Client: My starting design is a 117-residue nanobody against an EthD domain-containing protein from Betaproteobacteria.

Target: MIKLCMCVKRLPAISREAFLHYWRHHHAPLVAELREDLGIARYAQTVLLPDDAVQQGLAKSRGTLAYPFDGLGEVWWHSLAQMQAARSTPAAQAASRRLYEDERRFVNHAESYLWLAREDVIF

Nanobody: QVQLAESGGGLVQPGGSLRLSCSASGGTSGILVMGWYRQAPGKQRELVASILAENSGNTNYADSVKGRFTISRDNVEKRVYLEMNNLKPEDTAVYYCNAVNAAAVYWGQGTQVTVSS

Backbone model:
């Protein structure tokens, strides 16, 4: 499967509480509404557990950098060809604009990362 | 700081209608979205409907209420409404008004809706 990942950073004026609530309860339903127009097979939101001691201990265990984002958004298609075909319609283009305009209310795109990946499920 | 007050709950028979109202007061500038959530006994609170503060055309509904419930907003009086039609026993819950601004998430005290013959 093909996966689009966004490492999401919130707008600096928005608290983490307000960001998480909006993303889960107002943005996610919009993605679900637009699922068929965009040909989306799966959608997931992943958020950091709120325990700073756990996160610091985990990073220390492997000597990694601290995670600088507020969450990870993931969207799947069955194939690259299906993703490209789904994105070519007027309905898909309108749906993409609606998602982008909603994201501008709470997402800092300039500090976020967006990347397209192939997912190999090992087990 | 935003304060929310709900009204319009009550007892109604299946197939009946109710209109919930929520007034917002205090620091109401900068609200991003308002909505209605509900919580039945022993269940988690769930989104029913939401409406963006800047554009009344951008609404979301839970699948279980689509076509039966309508959310609307009165910007002059800083109110949000939930019109509930064709009510079912499954709609029985405490309904909470919700608002989100940049700083925080706010909740009303809740209003009981009971759908029973």

How does it sit on the target?

Consultant: The model finds no convincing placement for it. Nothing here has been tested at the bench, so all structures and binding effects are computed. Residues are numbered sequentially along each chain, without an antibody numbering scheme. Each mutant is built on and compared with the reference, meaning the best design so far.

Client: Summarise the binding consequence of A102H, in CDR3.

Consultant: Enhanced binding is predicted, and this mutant becomes the reference. The nanobody now settles into a pose, with H102 resting against the target's loop residues A13 and I14 and forming a backbone-to-backbone hydrogen bond with S15. Alanine could make that bond too, so the ring's larger packing surface is probably what helps.

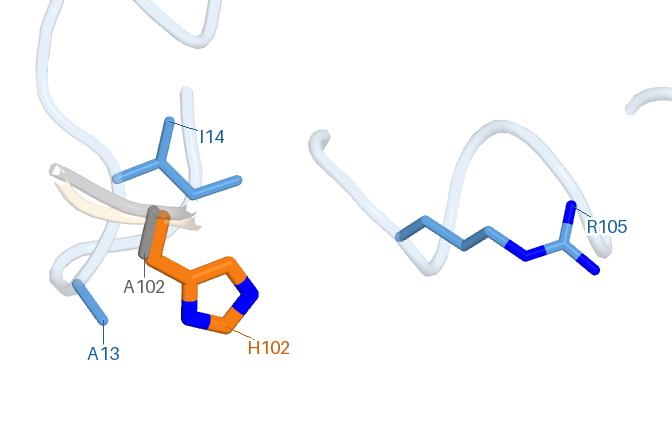
A102H near target A13, I14 and R105, with the old side chain gray, the new one orange and target residues blue. Only one of the repeated predictions is pictured each time, with dashes for its possible hydrogen bonds; the description keeps to bonds found in a majority of the models.

Client: What is the expected affinity change for L52D+H102V?

Consultant: A predicted decrease. In the reference, L52 in CDR2 grazes the target's Y22 and R105 while H102 holds the loop, but the mutant has no reliable pose. It both adds a charge and removes a ring, and either could be responsible.

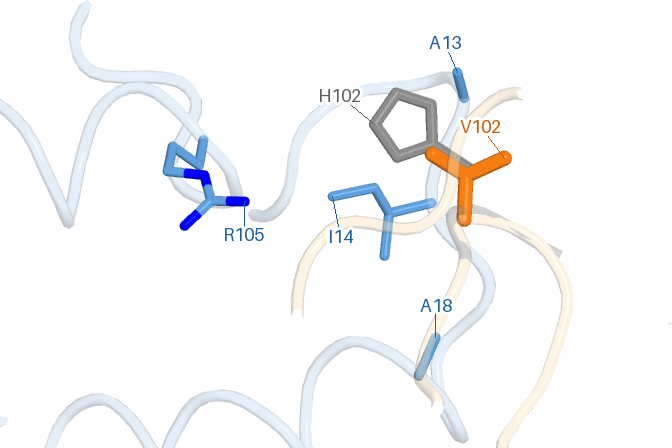
H102V with target A13, I14, A18 and R105.

Client: Would ordering A104G give me a better binder than I have now?

Consultant: Yes, a better binder by prediction, so A104G joins A102H in the reference. This CDR3 position only brushes the target's S15, E17 and A18, with either residue, and the nanobody's N98 actually loses a hydrogen bond to target H21. The contacts don't explain the gain, though glycine may let the loop bend more comfortably.

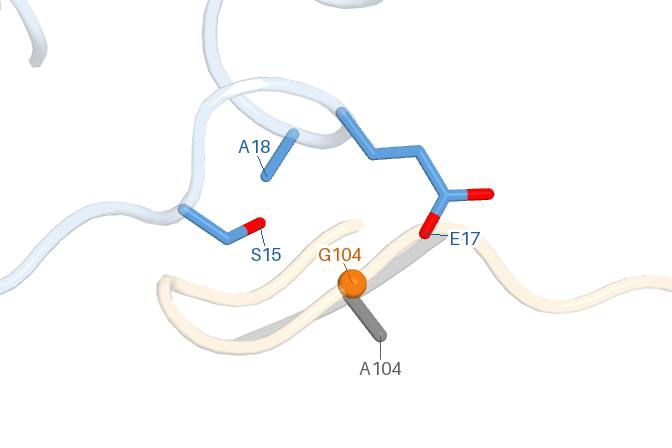
A104G beside target S15, E17 and A18.

Client: Is binding lost with V33P+L52V?

Consultant: Yes, predicted binding declines steeply. V33 in CDR1 normally nestles against the target's Y22 and H26, and L52 now leans on target R105. With both changed, no dependable pose remains. Proline restricts the backbone and removes its amide hydrogen, while valine shortens the reach at 52, but their effects can't be separated.

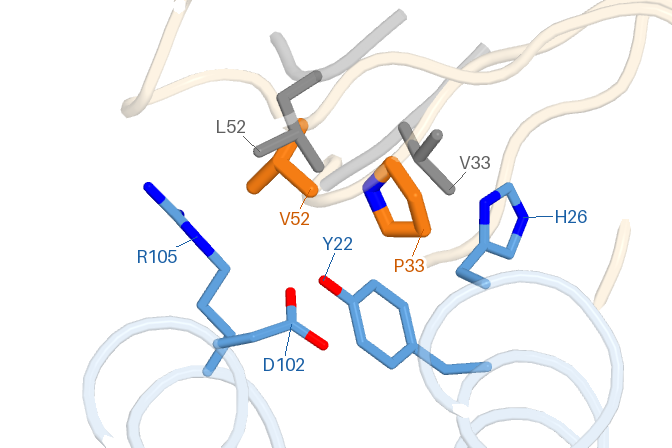
V33P and L52V with target Y22, H26, D102 and R105.

Client: What is the binding consequence of L52I+V105T?

Consultant: Greatly reduced binding is predicted. The reference has L52 against target R105 and its own V105, in CDR3, against target E17 and H21, whereas the mutant can't be placed with confidence. Both swaps look mild, yet isoleucine moves a branch toward the backbone and threonine puts a hydroxyl into a packing contact. Either might matter.

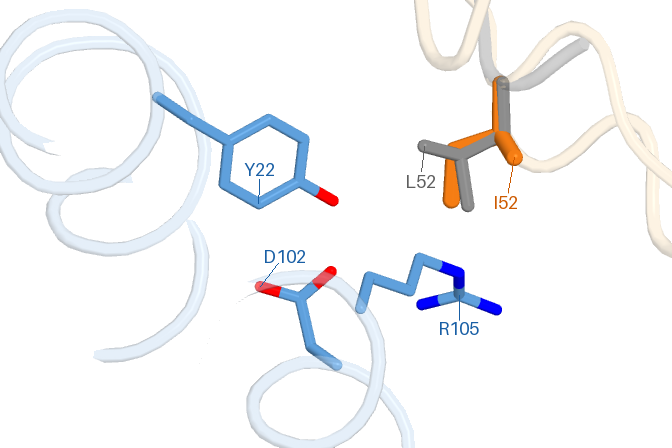
L52I laid onto the earlier design's pose, near target Y22, D102 and R105.

Client: What affinity change should I expect from H102S?

Consultant: A decrease, the model says. Serine keeps the contact with target I14 and the backbone-to-backbone bond with S15. It gives up the packing against A13 and a second hydrogen bond that H102's backbone makes to S15 in this reference. A small side chain seems to cover too little of the loop.

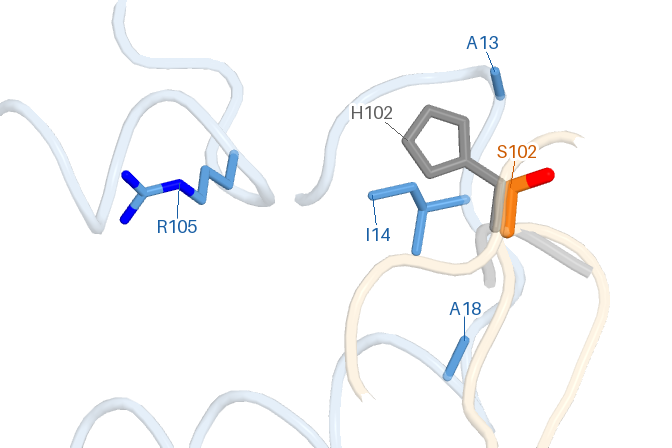
H102S with target A13, I14, A18 and R105.

Client: Would N98Y be a better binder to order?

Consultant: No, a much worse one in the prediction. N98 in CDR3 lies at the fringe of the target's H21 and H26, and with tyrosine there the pose becomes uncertain. A light contact need not mean spare room, and the large ring may crowd those histidines.

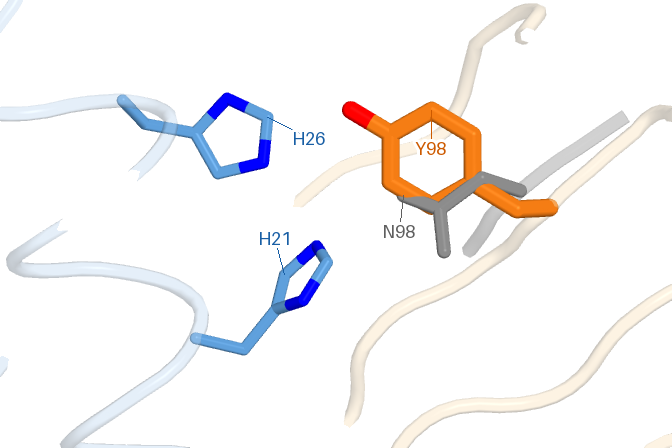
N98Y near target H21 and H26.

Client: Is binding lost with S50A?

Consultant: Yes, it is expected to decline. This CDR2 position makes only glancing contact with target H26, as serine or as alanine, so the contacts offer no clear cause. Perhaps the hydroxyl is a useful polar neighbour for the histidine.

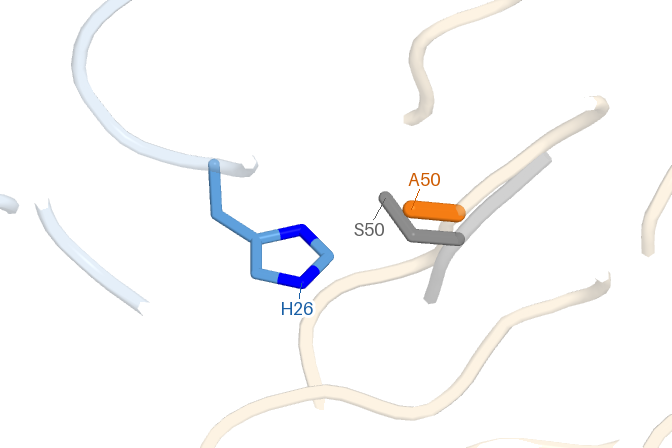
S50A beside target H26.

Client: Sum up what V105R does to binding.

Consultant: Predicted binding is sharply reduced. The nanobody's V105 fits against target E17 and H21, and the arginine mutant has no trustworthy pose. Pairing a positive charge with E17 sounds attractive, but the site appears to suit a compact, nonpolar side chain. That would also fit the earlier mutant containing V105T.

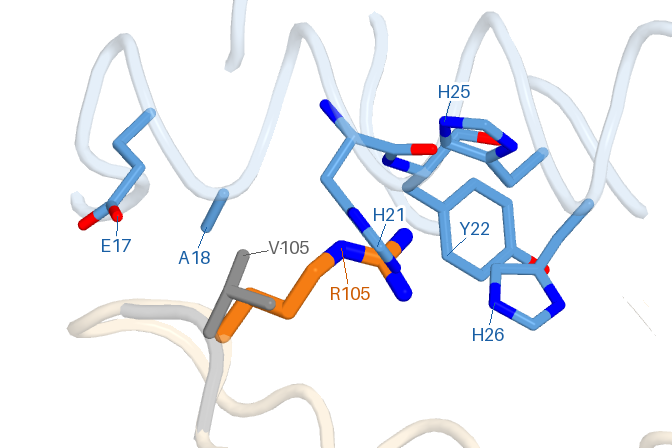
V105R laid onto the earlier design's pose, with target E17, A18, H21, Y22, H25 and H26.

Client: What is the expected affinity change for N55D?

Consultant: None to speak of in the model, so the reference stays. N55 in CDR2 just skims target R105, and aspartate makes no consistent contact with the target. An opposite charge nearby evidently doesn't guarantee a salt bridge.

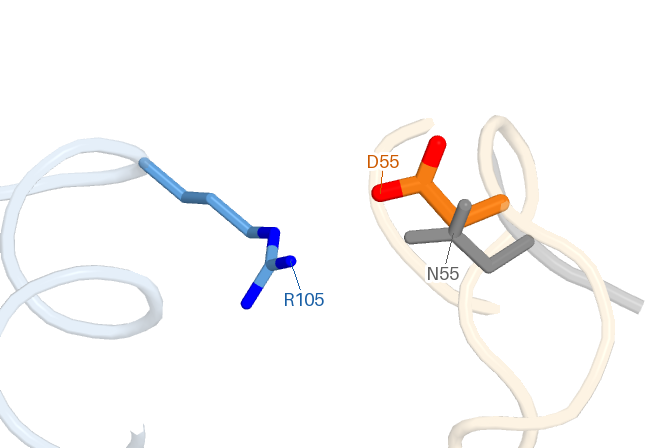
N55D near target R105.

Client: Would ordering L32F get me a better binder?

Consultant: No, it is predicted to be worse. Leucine and phenylalanine at this CDR1 position both lie against target Y22, but in the mutant the nanobody's V100 loses its packing with target H21. The bulkier ring may nudge the neighbouring CDR3 out of place.

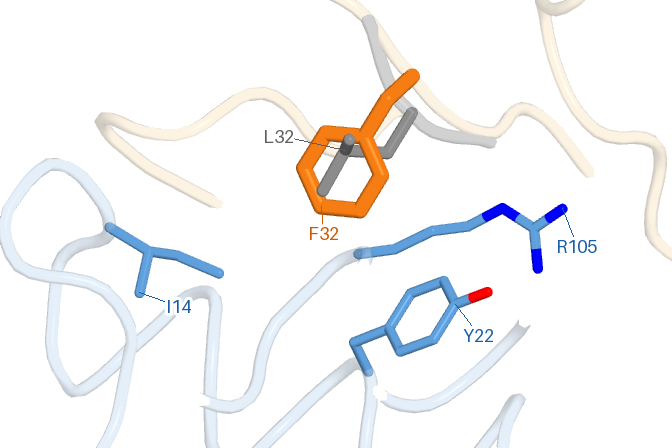
L32F with target I14, Y22 and R105.

Client: Is binding lost with L52G+N58F?

Consultant: No, the prediction is a gain, and both CDR2 mutations enter the reference. N58 hardly reaches target R105, whereas F58 lies across H26, P29, L30 and E33, a helical patch with nonpolar surface well suited to a ring. G52 gives up leucine's packing against R105 and only brushes H26. In the nanobody's framework, N60 gains contact with target P29 and W107 loses contact with target H21. The ring is a plausible contributor, and glycine may make room for it, but neither mutation is seen alone.

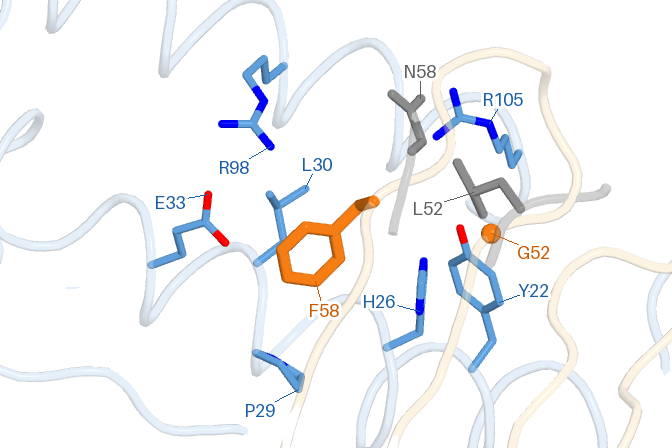
N58F and L52G with target Y22, H26, P29, L30, E33, R98 and R105.

Client: How would you summarise the effect of F58Y on binding?

Consultant: Much weaker binding is predicted. Tyrosine forms a hydrogen bond to the backbone of target H26 and still touches L30, but the packing against H26, P29 and E33 disappears. The nanobody's E54 also stops packing against target R105. Accommodating the hydroxyl probably shifts the ring, and one hydrogen bond doesn't repay the lost fit.

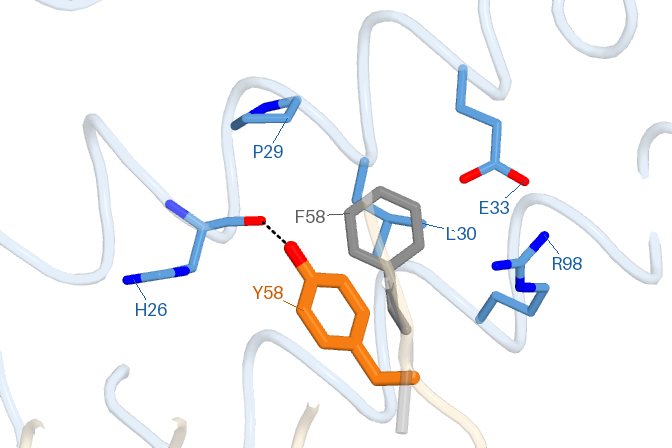
F58Y with target H26, P29, L30, E33 and R98.

Client: What change in affinity is expected for H102Y?

Consultant: Essentially none is predicted, and histidine stays. Tyrosine retains the packing with target I14 and the backbone-to-backbone bond with S15, while dropping the A13 contact and the second S15 bond. Serine drops those same contacts and fares worse, so they can't be the whole explanation. Having a ring against I14 may count for more.

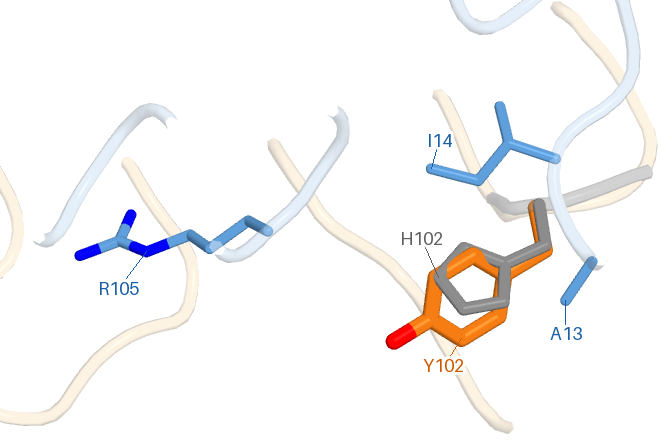
H102Y with target A13, I14 and R105.

Client: If I ordered N98R, would I have a better binder?

Consultant: No, a worse one, according to the model. N98 makes marginal contact with target H21. Arginine instead forms a hydrogen bond to the backbone of target E33 and a salt bridge with E36, but with the nanobody in a different pose, so these don't add to the existing interface. As with tyrosine, a large residue here seems hard to fit into the original arrangement.

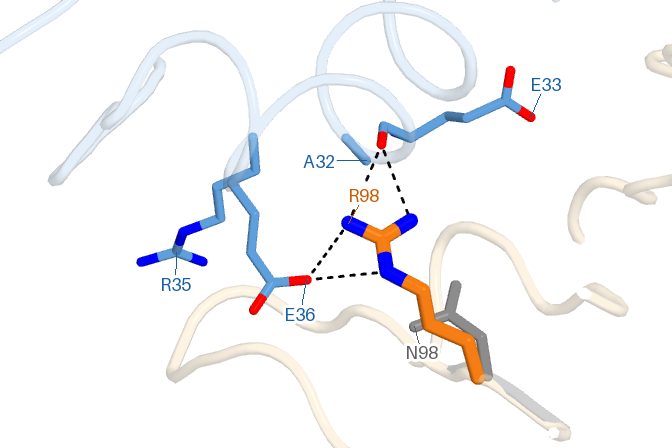
N98R with the old binder laid onto the new pose, near target A32, E33, R35 and E36.

Client: Is binding lost with L32F on the current reference?

Consultant: Yes, predicted binding falls heavily. L32 still rests on target Y22 in the reference, and this time phenylalanine leaves no credible pose. The penalty is larger than before, perhaps because the remodelled CDR2 leaves less freedom to absorb extra bulk.

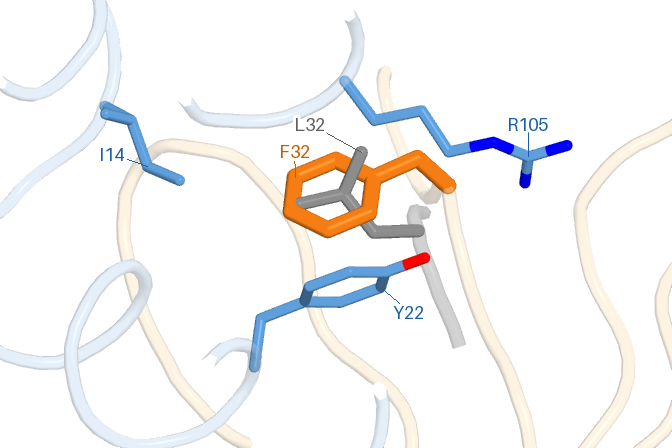
L32F on the current reference, near target I14, Y22 and R105.

Client: And the binding consequence of L32D?

Consultant: Strongly reduced binding is predicted. Leucine's contact with target Y22 gives way to a complex the model can't settle on. Aspartate is shorter and charged, and would be costly to bury against an aromatic ring. Together with the phenylalanine mutants, this suggests that both size and nonpolar character matter at 32.

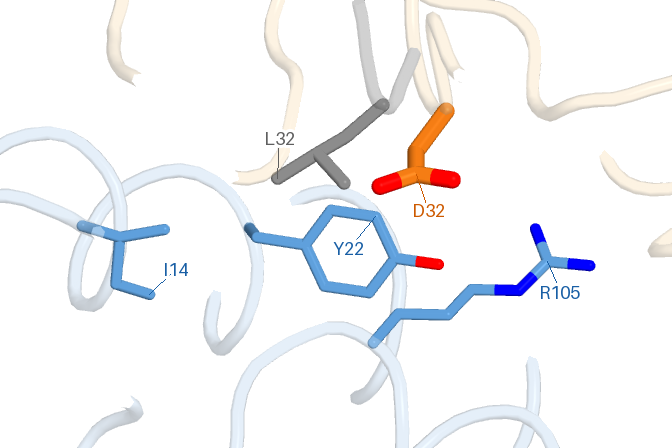
L32D near target I14, Y22 and R105.

Client: Which design comes out best overall?

Consultant: The one carrying L52G+N58F+A102H+A104G. It is predicted to bind far better than the starting design, although confidence in its interface is only moderate.

Final sequence: QVQLAESGGGLVQPGGSLRLSCSASGGTSGILVMGWYRQAPGKQRELVASIGAENSGFTNYADSVKGRFTISRDNVEKRVYLEMNNLKPEDTAVYYCNAVNHAGVYWGQGTQVTVSS

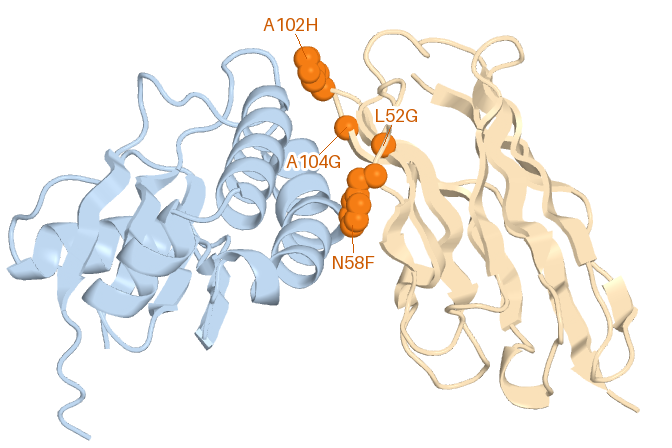
The whole final complex, with the target pale blue, the nanobody pale orange and the side chains that differ from the start as orange spheres.

Client: So what does this target want from a binder?

Consultant: The predictions favor snug coverage of the target's loop at A13 to S15 and the helical surface from E17 to E33. At the loop, they favor a histidine or tyrosine ring at nanobody position 102, with glycine at 104. The backbones of the nanobody's H102 and A103 supply hydrogen bonds to target S15.

Along the helical surface, they favor medium or small nonpolar side chains. The nanobody's L32 meets Y22, V33 meets Y22 and H26, V100 meets A18 and H21, and V105 meets E17 and H21. Phenylalanine at 58, introduced with glycine at 52, covers the target's H26, P29, L30 and E33, with the nanobody's N60 also against P29.

Three polar links complete the modelled interface: the nanobody's Y37 hydrogen bonds to target H21, S50 hydrogen bonds to H26, and E54 forms a salt bridge with R105. Of those nanobody positions, only 50 is varied, and serine is preferred to alanine.

The predictions argue against phenylalanine or aspartate at nanobody position 32, tyrosine at 58, serine at 102, large residues at 98 and arginine at 105. On this surface, they favor preserving close packing over trading it for a new hydrogen bond or charge pair.